# Fitting a minibinder to the helices of a UPF0122 protein

A glycine sits partway along one helix of our target, UPF0122 protein H9668_08720 from Bacillota. Having no side chain, it leaves room for a partner to come close.

Target sequence: MAKDYTIAYLLDLYGPALTEKQRNLVDYYYNEDLSLSEISENEGITRQGARDSIKRAENQLREWEDKLGLLRQRQRREEAAGRLQTAASQALVLLGQPGREAEVRARLREILQTAEGLQEPAPGTGM

Starting binder, a 94-residue minibinder: MEEKVEKILKEKLPDLELKGFAMLPLGPNKYQVNILFSVKYDKGESMTYNIVFIVKNEEQVLRIAEALADALKKGGGVLSQKKIKRVIEEVLSQ

Folding the sequences together gives this model.
């Protein structure tokens, strides 16, 4: 695998903490898929300078995720949102079909459980 | 339809776990599709994808699933939100 495309996700989350120059270089490389030669020409720097700057930014982005975990947190939020959206959509489909009330209730219970899990603080509080 | 989507995705991404699927009619030739799945991108690590889009019919769902699977395989199990949107828009523009 030539590129670690998780960098594009990390750029979205941590990009404001990078310099504008680093942000632009990483965006060109990972989102626009420009070559290092194209990037160096666009930015008026050497090819090696572009490579070094991108590498430093990648390392910084990875270090921030190792310490702060914002991508992991986003992934958990997205999974909960997906469970809510899917259960709601399934319930609406089932409501259109006679005799499916028990299944609708099961989907609604799944929604309530997922939503309750989002309100609970870290493990052990029971609230 | 869920089984067909899962088969397409797993053909390119054998470690994929499909976690949710719904296809909600919104009117004639208009459906909201929800796909929730995870894909491994490194040993011991997974990326979760919660994808929602509007289609005209089941054929478009299958074409989107195939295009997403191809793009995810090319990216080693990782596909940015920008690229996901682009993939879906390209299929829907056909």
């Amino acid at each position: 695998m030539a590129k670690d495309y998780t960098i594009a996700y990390l750029l979205d989350l941590y990009g404001p903490a990078l310099t504008e120059k680093q942000r632009n270089l990483v965006d060109y490389y990972y989102n626009e898929d420009l070559s290092l030669s194209e990037i160096s020409e666009n930015e008026g720097i050497t090819r090696q300078g572009a490579r070094d700057s991108i590498k430093r930014a990648e390392n910084q982005l990875r270090e921030w995720e190792d310490k702060l975990g914002l991508l992991r947190q986003r992934q958990r939020r997205e999974e909960a949102a997906g469970r809510l959206q899917t259960a709601a959509s399934q319930a609406l489909v089932l409501l259109g079909q006679p005799g499916r009330e028990a299944e609708v209730r099961a989907r609604l219970r799944e929604i309530l459980q997922t939503a309750e899990g989002l309100q609970e603080p870290a493990p052990g509080t029971g609230m | 339809m869920e089984e067909k989507v899962e088969k397409i995705l797993k053909e390119k991404l054998p470690d994929l776990e499909l976690k949710g699927f719904a296809m909600l009619p919104l009117g004639p030739n208009k459906y909201q599709v929800n796909i929730l799945f995870s894909v491994k991108y490194d040993k011991g690590e997974s990326m979760t994808y919660n994808i929602v889009f509007i289609v005209k019919n089941e054929e478009q769902v299958l074409r989107i699933a195939e295009a997403l699977a191809d793009a995810l395989k090319k990216g080693g199990g990782v596909l940015s939100q920008k690229k996901i949107k682009r993939v879906i828009e390209e299929v829907l523009s056909q």

Three binder strands lie against the helix bearing target Gly82, while a binder loop and helix meet target Tyr9, Asp27 and Asp33. All structures and binding outcomes here are computer predictions, not measurements. Each mutant is compared with the parent, the best design so far, and every substitution is in the binder.

## Mutant 1

Evaluate Asp42 to Glu with Gly75 to Asn: better binder, worse binder, or equivalent?

Result: Predicted equivalent, so the parent stays. Glu42, on the second strand, comes near the like-charged target Asp4. Asn75, on the second helix, only grazes target Tyr5, as glycine does.

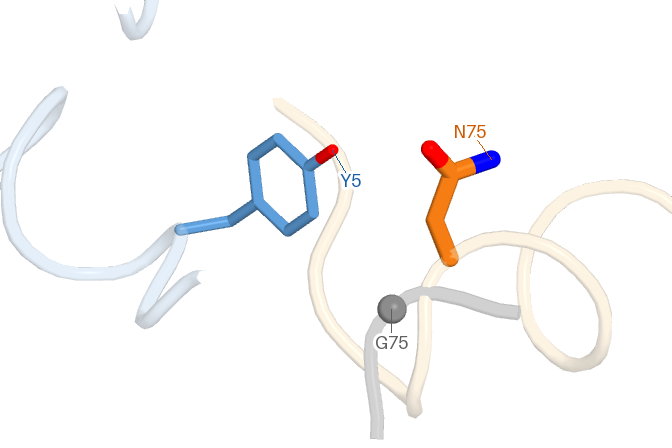
Gly75 to Asn beside target Tyr5, with the old side chain gray, the new one orange and target residues blue. Here and below, any dashes link polar atoms that lie close in one sampled model; the description keeps to bonds found in a majority of the models.

## Mutant 2

Were the binder to carry Ala22 to Thr, Met47 to Asn and Val52 to Ile, how would it fare?

Result: Likely far worse than the parent. On the third strand, Asn47 adds hydrogen bonds to target Tyr9 and Gln75, and Ile52 meets target Gln85. But as Thr22 spreads across target Thr86, Ser89 and Gln90, its first-strand neighbour Phe21 loses a backbone hydrogen bond to Gln90, perhaps through crowding.

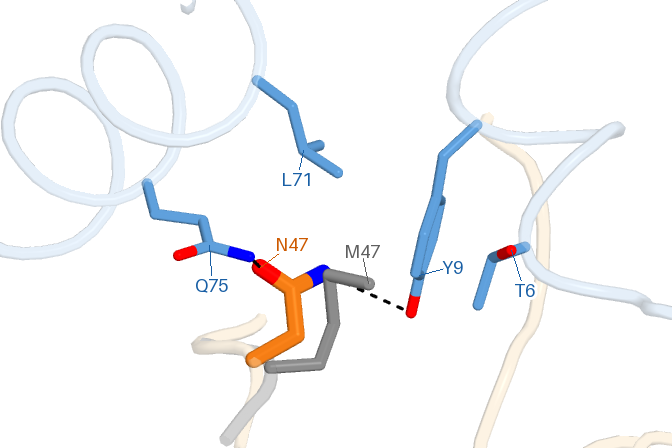
Met47 to Asn, with target Tyr9, Leu71 and Gln75.

## Mutant 3

Are Ala22 to His, Tyr49 to Met and Lys82 to Tyr expected to increase affinity?

Result: No; a large decrease is expected. Met49 settles against target Tyr9, but Tyr82 trades lysine's salt bridge with target Asp27 for a hydrogen bond to target Glu32. Bulkier His22 reaches target Gln90, and binder Phe21 again loses its bond there.

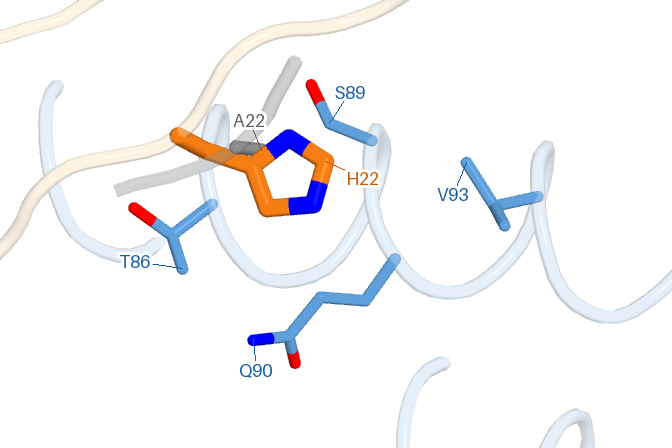
Ala22 to His, with target Ser89 and Gln90.

## Mutant 4

Do Glu11 to Lys and Asp42 to Glu raise binding?

Result: They don't; predicted binding is flat. Neither position holds a steady target contact before or after, which may be why even a charge reversal on the first helix passes unnoticed.

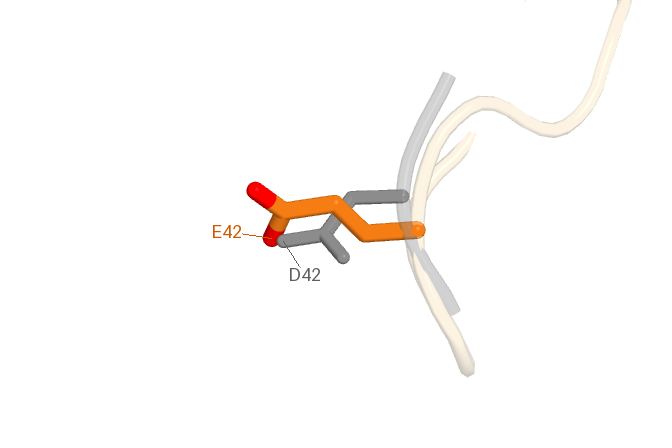
Asp42 to Glu, with no target residue close enough to draw.

## Mutant 5

Gain, loss or no change from Gly20 to Asn with Pro25 to Lys?

Result: A large predicted loss. Asn20 gains a hydrogen bond to target Thr86, while Lys25 gives up proline's faint touch on target Val93. Binder Leu24 also leaves Val93, and Asn34 releases target Ser89. The first strand may be shifting, though the cause is unclear.

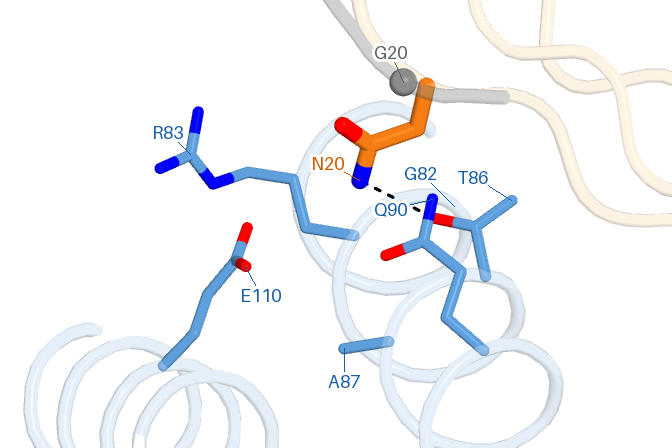
Gly20 to Asn, with target Arg83, Thr86 and Gln90.

## Mutant 6

Evaluate Phe21 to Tyr, Met47 to Val and Thr48 to Phe: better, worse, or equivalent?

Result: A worse binder, as modelled. Positions 21 and 48 keep their backbone hydrogen bonds, which need no particular side chain. Shorter Val47 still reaches target Tyr9 but not Gln75, and binder Lys19 loses its salt bridge with target Glu79.

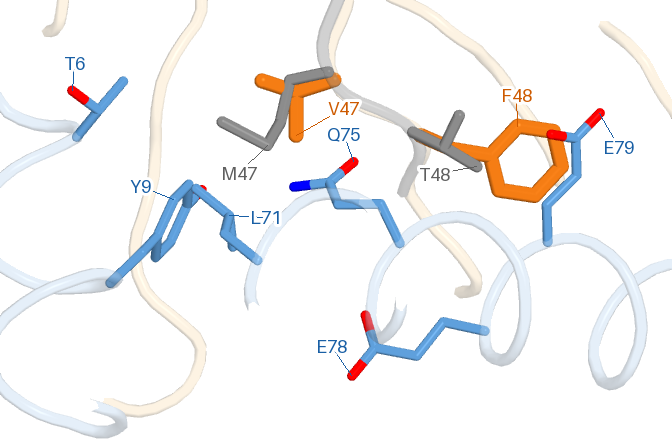
Met47 to Val and Thr48 to Phe, with target Tyr9, Gln75 and Glu79.

## Mutant 7

How would the binder fare with Asn34 to Ile, Asn50 to Glu and Gln81 to Trp?

Result: Likely far worse than the parent. Trp81, on the third helix, gains contact with target Tyr9, Asp12, Arg74 and Glu78. Yet Ile34 cannot keep asparagine's hydrogen bond to target Ser89, and Glu50 stays over target Gly82 but loses the bond to Gln85. Those polar links may outweigh the added surface.

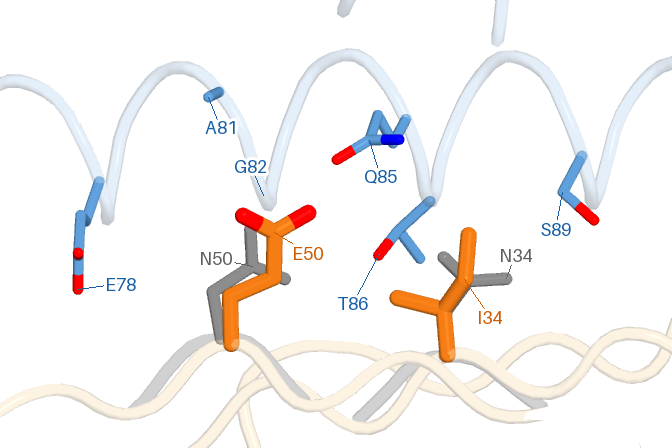
Asn50 to Glu and Asn34 to Ile, with target Gly82, Gln85 and Ser89.

## Mutant 8

Are Lys19 to Arg and Asn50 to Leu expected to increase affinity?

Result: No; a large decrease is expected. The mutant finds no reliable placement on the target, so its contacts cannot be read. Arginine keeps the charge that pairs with target Glu79, whereas leucine's side chain cannot hydrogen bond to target Gln85, making it the likelier suspect.

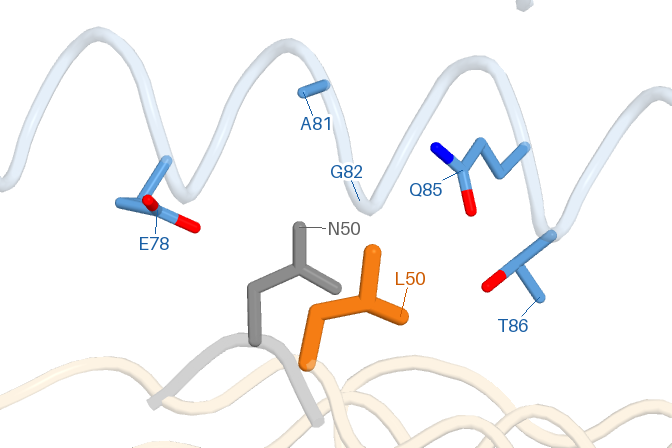
Asn50 to Leu, with target Glu78, Gly82 and Gln85.

## Mutant 9

Do Asp42 to Glu and Ile84 to Thr raise binding?

Result: They are predicted to, and this mutant becomes the parent. Glu42 again nears target Asp4, and Thr84, on the third helix, drops isoleucine's slight touch on target Tyr9. The interface rearranges elsewhere: binder Asn34 switches from target Ser89 to Thr86, Met47 reaches target Leu71, and Asn50 gains a backbone hydrogen bond to target Glu78. Binder Ala22 and Leu24 ease off target Ser89 and Val93. Two neutral outings for Glu42 point toward Thr84, but it is never tested alone.

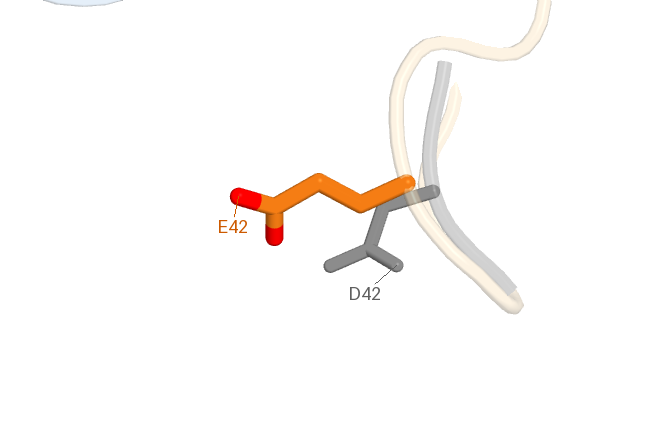
Asp42 to Glu, with no target residue near enough to show.

## Mutant 10

Gain, loss or no change from Gly20 to Tyr, Leu36 to Thr and Gly75 to Val?

Result: A large predicted loss. Val75 rests on target Tyr5, and Tyr20 meets target Gln85. Thr36 hydrogen bonds to Gln85, abandoning leucine's seat on target Gly82 and Arg83. The binder appears to slide, losing its holds on target Glu79, Gln90 and Leu92.

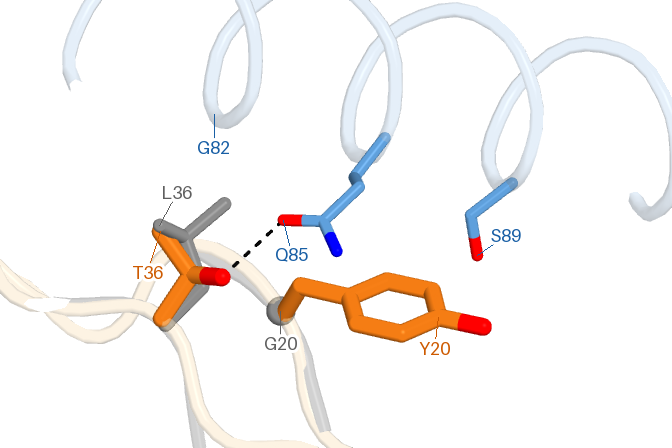
Leu36 to Thr and Gly20 to Tyr, with the old binder laid onto the new pose near target Gly82, Gln85 and Ser89.

## Mutant 11

Evaluate Gly20 to Asp, Phe21 to Met and Lys83 to Leu: better, worse, or equivalent?

Result: Predicted worse. Asp20 pairs with target Arg107 but approaches the like-charged Glu110, and Met21 keeps the backbone bond. Leu83 forfeits all of lysine's contacts with target Tyr30, Asn31 and Asp33, a polar patch that plausibly needs a positive charge.

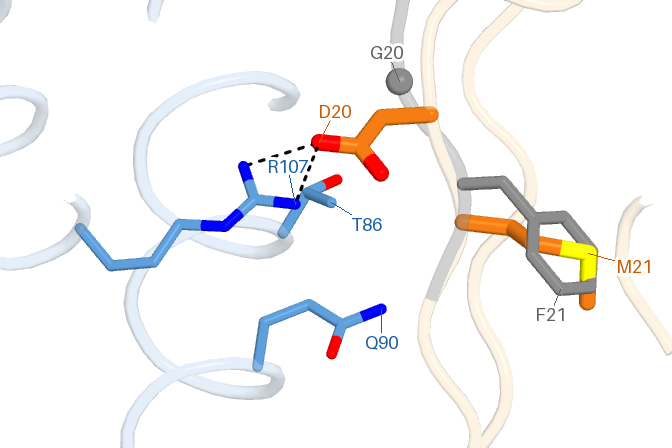
Gly20 to Asp and Phe21 to Met, with target Thr86, Gln90 and Arg107.

## Mutant 12

Were the binder to carry Gly20 to Lys and Gln81 to Ile, how would it fare?

Result: Likely on par with the parent, which stays. Lys20 pairs with target Glu110 but sits near the positive target Arg83, effects that may cancel. Ile81 keeps the backbone bond to target Asp12 and adds contact with Tyr9 and Arg74. Evidently position 20 can accept a long side chain.

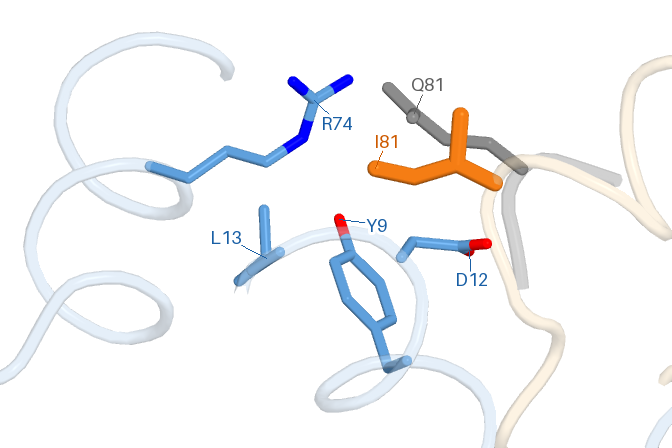
Gln81 to Ile, with target Tyr9, Asp12 and Arg74.

## Mutant 13

Are Leu24 to Lys and Leu36 to Ile expected to increase affinity?

Result: No; a large decrease is expected. Charged Lys24 leaves the hydrophobic target Leu92. Ile36, branched nearer its backbone, keeps target Gly82 but misses Arg83. Links to target Glu78, Glu79 and Thr86 also break, suggesting that these leucines help seat the sheet.

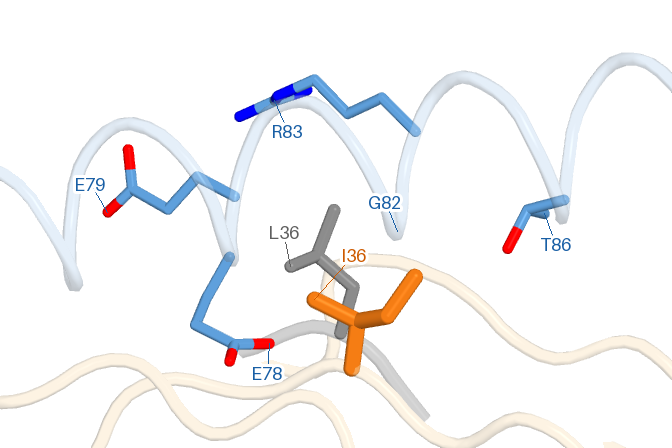
Leu36 to Ile, with target Gly82 and Arg83.

## Mutant 14

Do Leu24 to Ile and Leu79 to Ala raise binding?

Result: They don't; predicted binding falls sharply. In the loop, Ala79 makes a backbone hydrogen bond to target Tyr9, which leucine only brushes in this parent. Ile24 moves from target Leu92 to Ser89, so hydrophobicity without the right shape may not suffice.

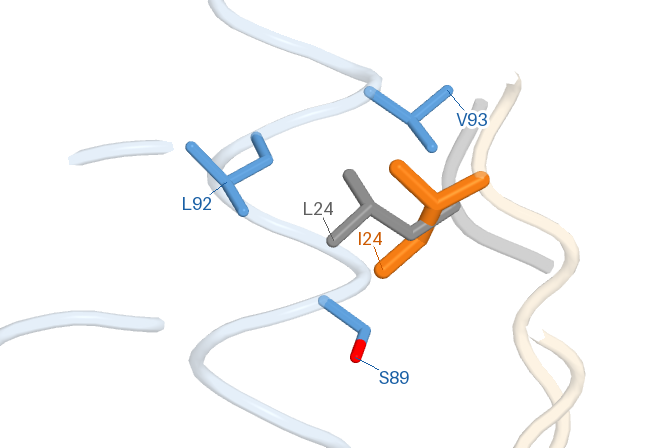
Leu24 to Ile, with target Ser89, Leu92 and Val93.

## Mutant 15

Gain, loss or no change from Ala22 to Val, Asn34 to Leu and Leu79 to Ile?

Result: A large predicted loss. Ile79 changes little. Leu34 touches target Gln85 and Thr86 but loses the hydrogen bond to Thr86. Val22 presses on target Thr86 and Ser89, and enlarging this position once more coincides with losing the backbone bond to target Gln90.

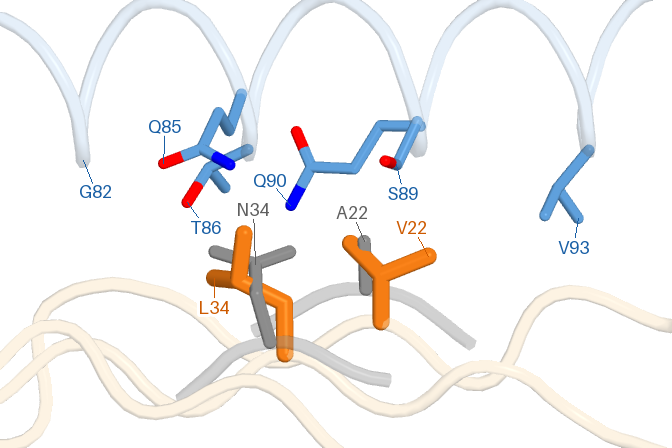
Asn34 to Leu and Ala22 to Val, with target Gln85, Thr86 and Ser89.

## Mutant 16

Evaluate Phe21 to Asn with Val52 to Tyr: better, worse, or equivalent?

Result: Predicted equivalent, so the parent stays. Tyr52 rests on target Gln85 just as valine does. Asn21 loses the backbone bond to target Gln90, so that bond alone probably does not explain the losses involving position 22.

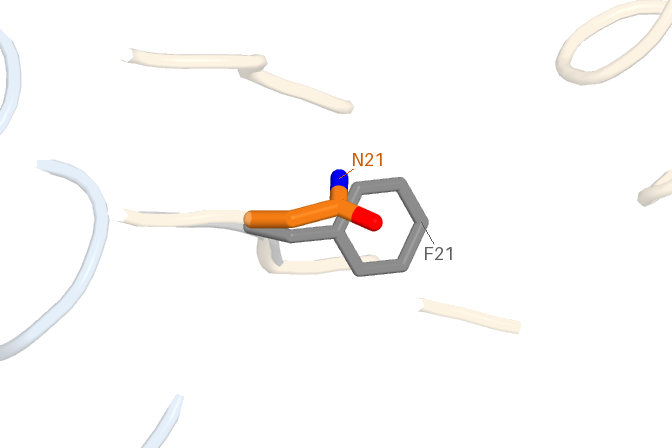
Phe21 to Asn, with no target residue within drawing range.

## Mutant 17

How would the binder fare with Gln32 to Met and Asn50 to His?

Result: Likely worse than the parent. Position 32 only skims the target either way. His50 keeps a hydrogen bond to target Gln85 but loses Glu78, while binder Asn34 and Val52 slip off Gln85. The ring may be too bulky over target Gly82.

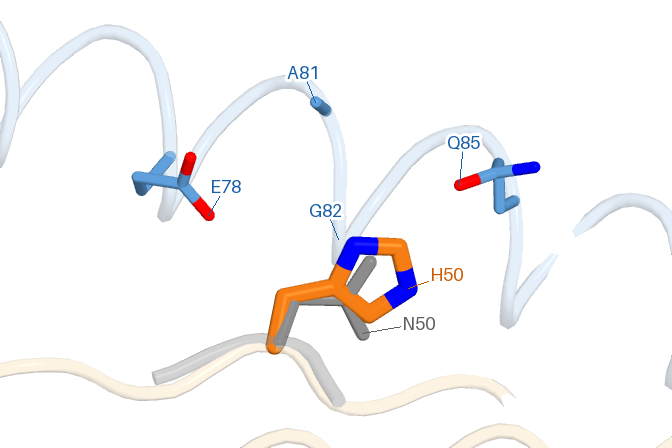
Asn50 to His, with target Glu78, Gly82 and Gln85.

## Mutant 18

Are Gly75 to Asn, Val87 to Thr and Glu90 to Lys expected to increase affinity?

Result: Yes, an increase is expected, and all three carry forward. Asn75 now rests against target Tyr5, although it brought no gain in mutant 1. Thr87 and Lys90, on the third helix, make no steady target contact, like the residues they replace. The contacts do not settle which substitution helps.

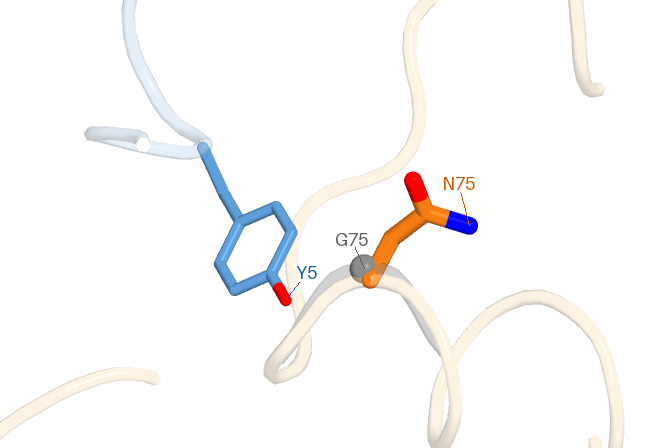
Gly75 to Asn, with target Tyr5.

## What the target wants

The best design is mutant 18, carrying Asp42 to Glu, Gly75 to Asn, Ile84 to Thr, Val87 to Thr and Glu90 to Lys. Its interface is confidently modelled, and it is predicted to bind far better than the start.

Final binder: MEEKVEKILKEKLPDLELKGFAMLPLGPNKYQVNILFSVKYEKGESMTYNIVFIVKNEEQVLRIAEALADALKKNGGVLSQKKTKRTIEKVLSQ

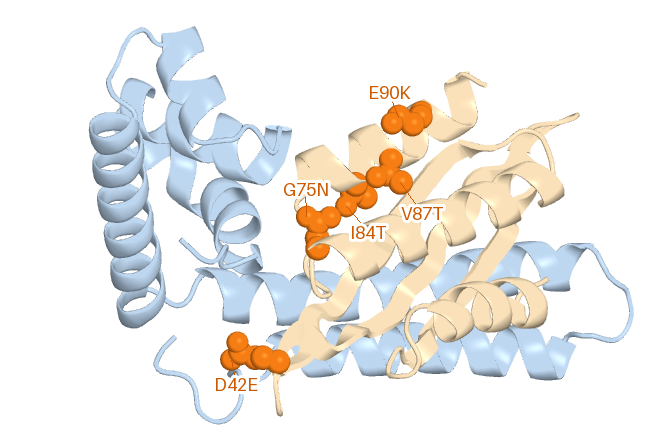
The final complex, with the target pale blue, the binder pale orange and side chains that differ from the start as orange spheres.

Because substitutions come in groups, each preference is an inference. Along the sheet, the predictions favor binder Leu36 and Asn50 over target Gly82, Asn34 bonding to target Thr86, and Leu24 against target Leu92. They also favor a small Ala22 and a long Met47 spanning target Tyr9, Leu71 and Gln75.

Positive binder side chains suit the acidic patches: Lys19 for target Glu79, and Lys82, Lys83 and Arg86 for target Asp27, Glu32 and Asp33.

The predictions disfavor enlarging position 22, making either asparagine hydrophobic, replacing either leucine even with isoleucine, and removing the charges at binder positions 82 and 83. Extra contacts alone promise little. Both predicted gains come from changes at or beyond the edge of the interface, with its central side chains kept.